User: The target is a STAS-like domain-containing protein from Rhodobacterales, possibly just one domain of it: MVIFVNGVVPSCDTAQQGYAVFKVLSNALSHSDKPIRVDFAHIPNVTSSFVNTAFIPLLDALPFDEIKRRVVVVGANRQIANMLRTRMSAHSQRKAVAA

The starting binder is a nanobody: QVQLQESGGGLVMTGGSLRLSCAVSGRTTDDLVMAWFRQAPGKEREFVSGMNLFTGSTYSADSVKDRFTISRDKTKNTVYLQMNSLKPEDTAVYYCAAIETFLNLEVYNPNQLDYWGQGTQVTVSS

Predicted structure:
Amino acid sequence: MVIFVNGVVPSCDTAQQGYAVFKVLSNALSHSDKPIRVDFAHIPNVTSSFVNTAFIPLLDALPFDEIKRRVVVVGANRQIANMLRTRMSAHSQRKAVAA
Amino acid sequence: QVQLQESGGGLVMTGGSLRLSCAVSGRTTDDLVMAWFRQAPGKEREFVSGMNLFTGSTYSADSVKDRFTISRDKTKNTVYLQMNSLKPEDTAVYYCAAIETFLNLEVYNPNQLDYWGQGTQVTVSS
């Protein structure tokens, strides 16, 4: 299954936009064991607010290794890839300390 | 900091095989996507094959997926490109490239990669 981010939201700037993407992604994960492709074609950048609501809740719901196997990011430029890496790494570290 | 060094290029006859190696060094990342690109004279760099080093998942360009296989030896920290049934149109400089990521990321455009090796020439004669 492919989720075209630009088909869900016009941009990736706000927490509300991130939550809209999260709803589509989490629904897809609930209905299939096959990898879900999240395609950032035509998205020039994302904000931390967007990532915090689109992807971070997955880290609270699923093991990180499962997320890596089931969620494949495609079409992401350097800014998008870096924002995802830094936000999700930081959240994973806070979770480990709090435990 | 990630450093990449290719080897294994050379001259081979049509129908032959080569194995390219990409030695990976550096102490700052456990999460890389590695990809092979190639550039024929007068053409743009094009994607060949890629691998997420954390999950082991692989993906390849349609033009090579039946003939080329990407793999990894974790103990040697080396990524390989096995090239079988080589054709003259496979003649190019082959580059190993990488980007750090936290997710399973597929990369296809050279502009997506941060780290590049020097390239190794592959020449396939008729």

Where do they meet?

Expert: Nothing here is measured in a lab: the structures are predicted, and each effect is judged from the computed interface. Numbering runs sequentially along each chain, with no antibody scheme.

The binder's CDR3 loop lies along a target strand, where its N104 and E106 form backbone hydrogen bonds with target V73. Binder F102 and L103 rest on a hydrophobic patch that includes target F55, F64 and M88. Around it, binder D31, E106 and D114 form salt bridges with target K68, R37 and R78, respectively.

User: What does N52D do to the binder?

Expert: Predicted affinity rises, making this variant the running best. In CDR2, N52 has no lasting contact with the target, whereas D52 forms a salt bridge with target K68. Aspartate adds a complementary charge at almost the same size, which likely explains the gain. Binder F54 also picks up target F64, and binder F102 reaches target L59.

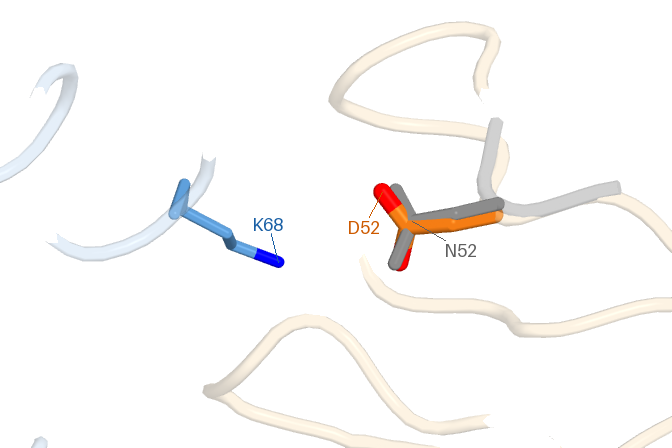
N52D is shown with the old side chain in gray, the new one in orange and target K68 in blue. The close-ups each come from a single predicted structure, whose polar contacts are dashed; the text follows the consensus of the predictions, so the two can differ.

User: What about adding F54R/T101V?

Expert: The variant ranks better, and both edits carry forward. R54 in CDR2 lies against target F64 and K68, as the phenylalanine does. In CDR3, T101 grazes target R85, and V101 grazes target K68 too. Binder N104 loses its hydrogen bond to the K68 backbone. These contacts do not explain the gain, and neither edit is isolated.

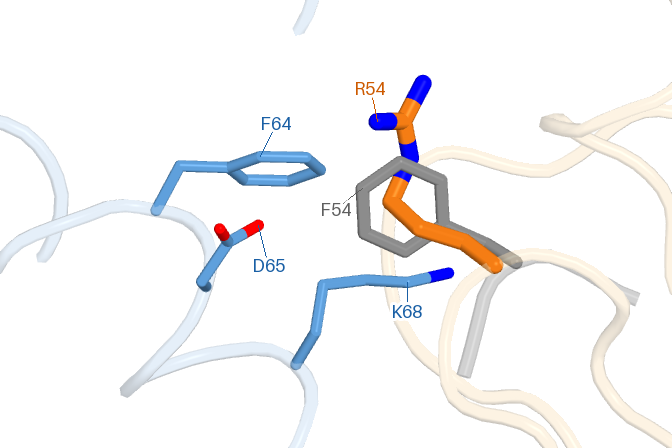
F54R is shown with target F64, D65 and K68.

User: And E100P/L105M/N109G/N111S, all in CDR3?

Expert: This comes out ahead in the prediction and becomes the running best. M105 keeps the leucine's contact with target V73 and extends to target A81. Position 100 still leans on target R85, 111 still skims target R78, and 109 has no stable partner. Extra hydrophobic contact or a proline-stiffened loop may help, but the credit belongs to the set.

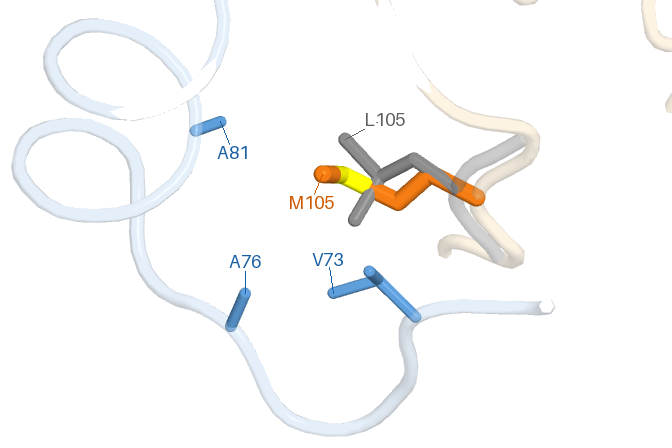
L105M appears beside target V73, A76 and A81.

User: How does D52N/P100R fare?

Expert: Predicted affinity is far lower, so neither edit stays. Reverting to N52 removes the salt bridge to target K68, and binder R54 loses target F64. R100 contacts target R85 as the proline does, but brings like charges together. Either change could contribute.

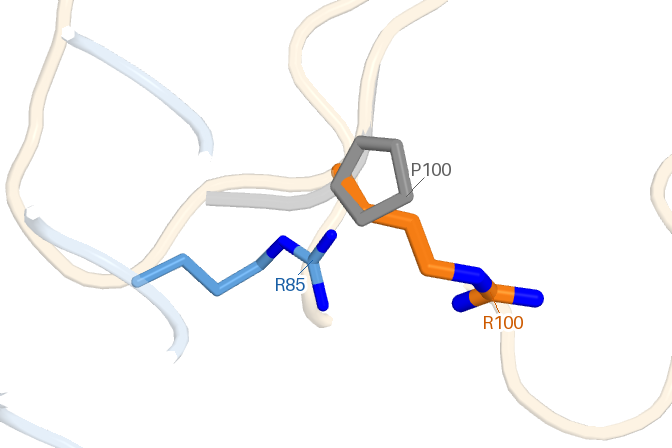
P100R is shown next to target R85.

User: What happens with P100E/V101T/S111D/Q112E?

Expert: It ranks far worse, and the binder cannot be placed reliably, so its new contacts are unknown. In the running best, P100 rests against target R85, V101 and S111 make only glancing contacts, and Q112 hydrogen-bonds to the backbone of target A76. Glutamate cannot donate a hydrogen bond as glutamine can, which is one possible cost. Adding acids near this basic site is not automatically helpful.

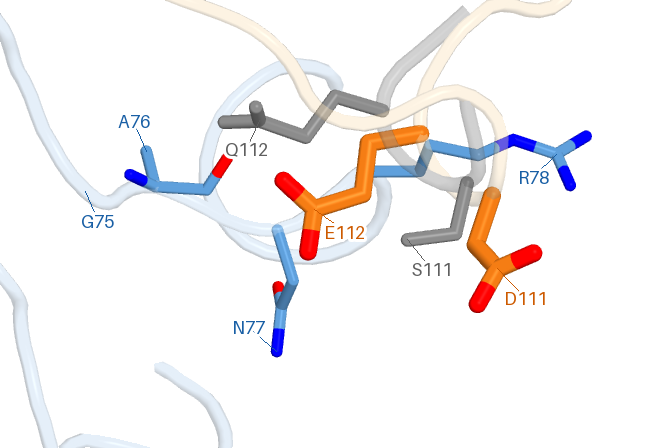
Q112E and S111D are laid onto the earlier design's pose beside target G75, A76, N77 and R78.

User: What about L53G alone?

Expert: Predicted affinity falls sharply. Neither residue at this CDR2 position holds a target contact, yet neighboring D52 loses its salt bridge to target K68, while binder N104 regains its bond to the K68 backbone. Glycine may loosen the loop that positions D52.

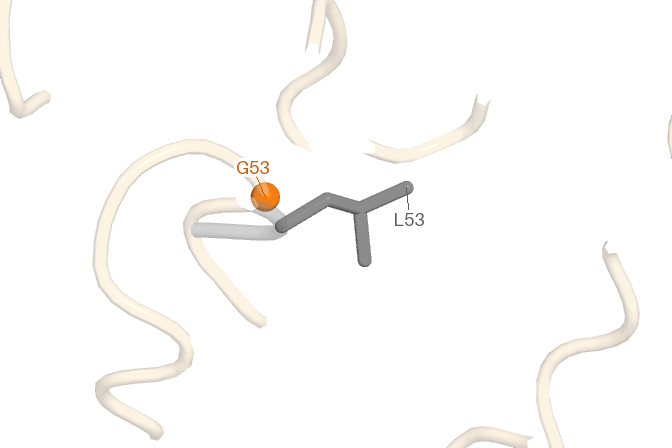
L53G is shown with no target residue close enough to draw.

User: And D52N/T55V/V101T/L103F?

Expert: This variant comes out behind in the prediction. F103 retains the leucine's contacts with target F55, V73 and M88 and adds I67, V71 and L84. V55 stays against target K68, and T101 only brushes target R85. However, the salt bridge from position 52 disappears, binder R54 loses target F64, and binder F102 trades target L59 for K68. Those losses may outweigh the extra packing, though L103F cannot be judged separately.

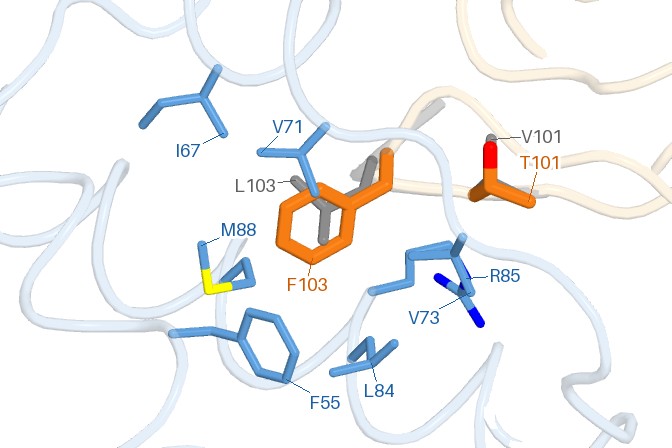
L103F and V101T appear among target F55, I67, V71, V73, L84, R85 and M88.

User: What does T29L do?

Expert: Predicted affinity is essentially unchanged, and the running best keeps T29. Neither side chain at this CDR1 position engages the target consistently, which fits the neutral result.

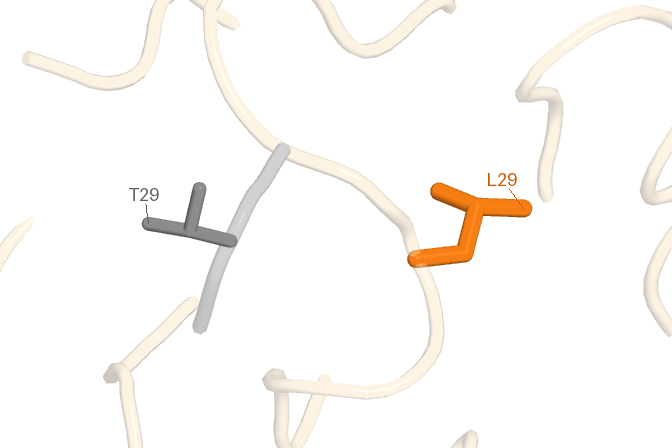
T29L is shown with the old binder laid onto the new pose and no target residue nearby.

User: How about D114K?

Expert: It ranks far worse, with no dependable predicted placement. D114 in CDR3 forms a salt bridge with target R78. Lysine removes that pairing and would face the arginine with another positive charge. Since this edit stands alone, it suggests that charge matters here.

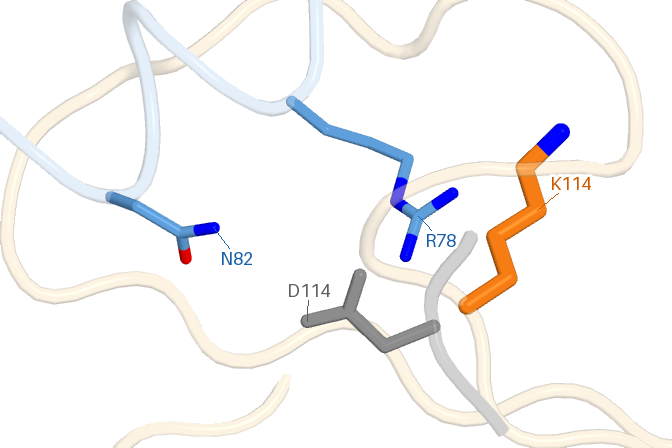
D114K is laid onto the earlier design's pose near target R78 and N82.

User: What comes of F102W/E106V/S111T/D114E?

Expert: Predicted affinity is much lower, and the binding geometry is uncertain. In the running best, F102 nestles among target L59, F64, R85, M88 and S89, where tryptophan may be too bulky. Valine cannot reproduce the salt bridge from E106 to target R37. Beside target R78, position 111 gains a methyl group and the acid at 114 grows longer. Their separate effects are unknown.

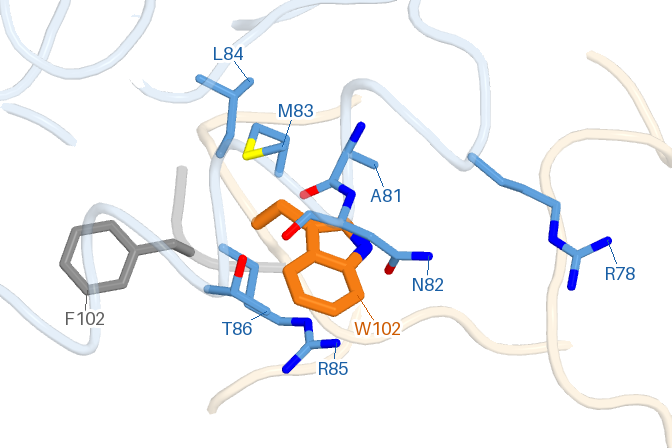
F102W is overlaid on the earlier design's pose, with target residues including A81, N82, L84 and R85.

User: And D30N/D31L/D52E/N104D?

Expert: It falls far behind in the prediction, leaving no trustworthy complex to inspect. Before the edits, D30 has no regular partner, D31 brushes target K68, D52 pairs with that lysine, and N104 lies against it while bonding to the backbone of target V73. Rearranging the charges around K68 may upset this cluster, but no single edit can be blamed.

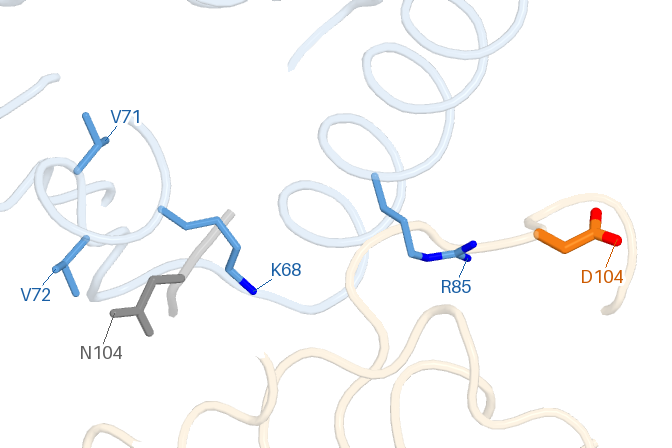
N104D is laid onto the earlier design's pose with target K68, V71, V72 and R85.

User: What if L53G comes with another edit, as M34V/L53G?

Expert: The pair ranks worse than the running best. Neither position holds on to the target before or after. As with L53G alone, binder N104 gains a bond to the backbone of target K68 while binder D52 loses its salt bridge. Binder R54 also leaves target F64. The repeated pattern suggests that L53 supports CDR2 indirectly.

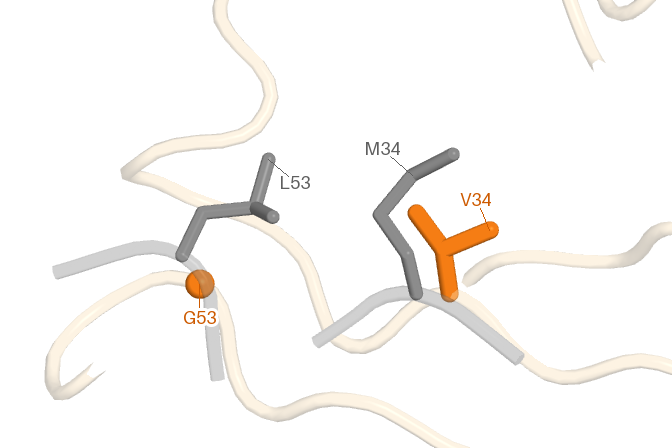
M34V and L53G are shown with no target residue within drawing range.

User: How does F102H/E106K/L113I compare?

Expert: Predicted affinity falls steeply, and the binder's position is unresolved. Histidine would put a more polar ring where F102 meets the hydrophobic patch, and lysine reverses the charge that pairs E106 with target R37. Both are plausible costs. L113 only grazes target R78, so its replacement is harder to interpret.

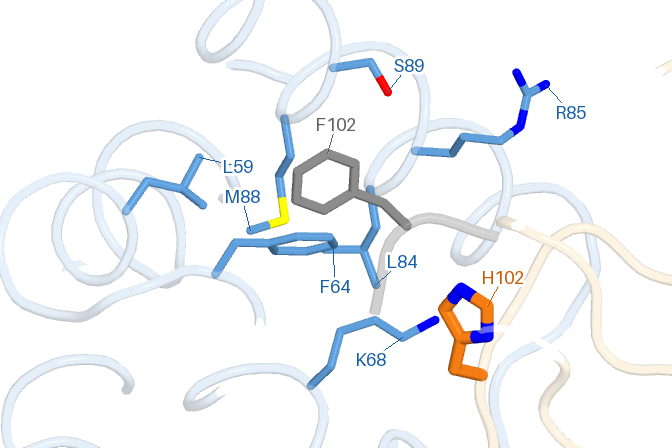
F102H is overlaid on the earlier design's pose among target residues including L59, F64, R85 and M88.

User: What about T55V/L103I/D114L?

Expert: This ranks far worse, with no credible docking arrangement. Leucine at 114 cannot form the salt bridge to target R78, echoing D114K. Isoleucine branches closer to the backbone than L103 and may fit target F55, V73 and M88 differently. Valine removes the hydroxyl of T55 beside target K68. Any of these may contribute.

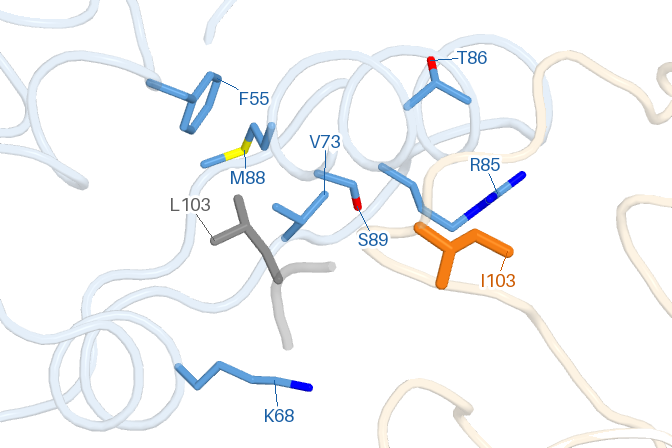
L103I is laid onto the earlier design's pose, with target residues including F55, V73 and M88.

User: And F102M/L113W?

Expert: Predicted affinity is far lower. M102 keeps target F64, R85 and M88 but loses the phenylalanine's contacts with L59 and S89. W113, like the leucine, hardly meets target R78. Binder S111 gains a backbone hydrogen bond to that arginine, while binder P100 loses target R85. A flexible methionine may fill the patch less well than a ring, though L113W could share the blame.

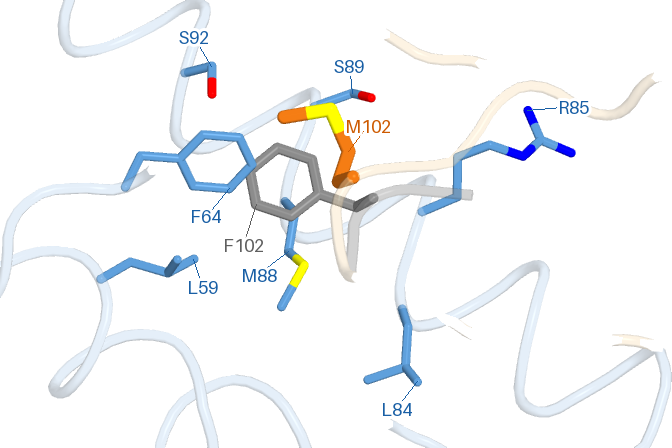
F102M is shown with target L59, F64, L84, R85, M88, S89 and S92.

User: What does T55Q/L103D give?

Expert: It comes out far behind in the prediction, and its contacts cannot be read with confidence. L103 sits against target F55, V73 and M88, where burying a charged aspartate is likely costly. Glutamine also lengthens the side chain beside target K68, with unknown effect.

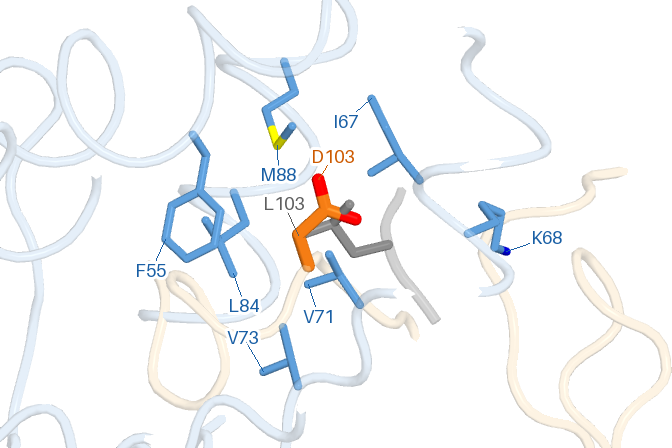
L103D is overlaid on the earlier design's pose among target residues including F55, I67, V73 and M88.

User: How about V33A/M34V/Y108T?

Expert: Predicted affinity is higher, and this becomes the running best. Positions 33 and 34 in CDR1 have no persistent target contact either way, and T108 in CDR3 gives up the tyrosine's faint touch on target R37. Binder D30 now meets target R85. Smaller side chains may let the loops settle differently, but the edited residues' own contacts do not explain the gain.

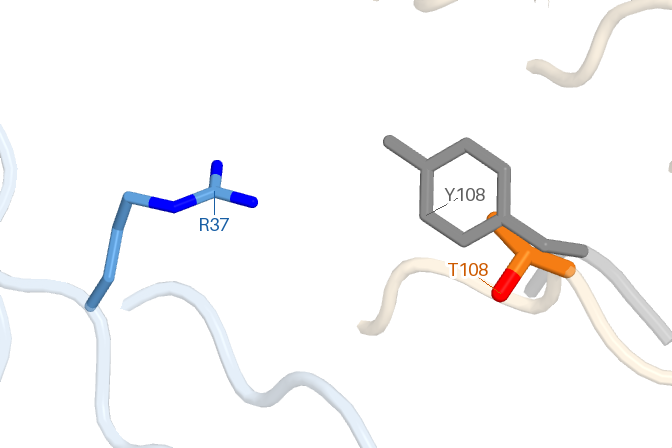
Y108T is shown near target R37.

User: Which design is best overall?

Expert: The variant carrying V33A/M34V/N52D/F54R/E100P/T101V/L105M/Y108T/N109G/N111S ranks far better than the start, and its interface is predicted with confidence. Its sequence is: QVQLQESGGGLVMTGGSLRLSCAVSGRTTDDLAVAWFRQAPGKEREFVSGMDLRTGSTYSADSVKDRFTISRDKTKNTVYLQMNSLKPEDTAVYYCAAIPVFLNMEVTGPSQLDYWGQGTQVTVSS

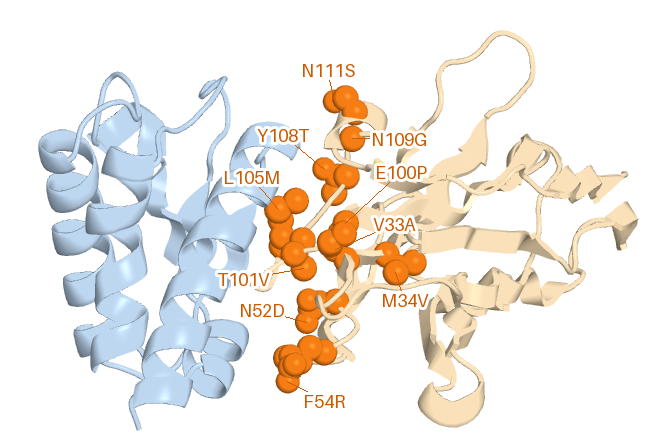
The whole final complex shows the target in pale blue, the binder in pale orange and the side chains that differ from the start as orange spheres.

User: What does this target want from a binder?

Expert: The predictions favor a hydrophobic center in CDR3: phenylalanine at 102 against target L59, F64 and M88, leucine at 103 against target F55 and V73, and methionine at 105 reaching target A81. Binder N104 and E106 pair with the target strand through the backbone of V73.

Around that center, they favor precisely placed acids: binder D52 and D31 for target K68, D114 for target R78, E106 for target R37 and D30 for target R85. Binder R54 adds a salt bridge to target D65 in the final model. Single edits support D52, D114 and the indirect role of L53, while the other preferences rest on contacts and combined edits.

The predictions argue against glycine at binder position 53, removing the acid at 52 or reversing the charge at 114. Less directly, they also disfavor replacing F102, making 103 charged or losing the acid at 106.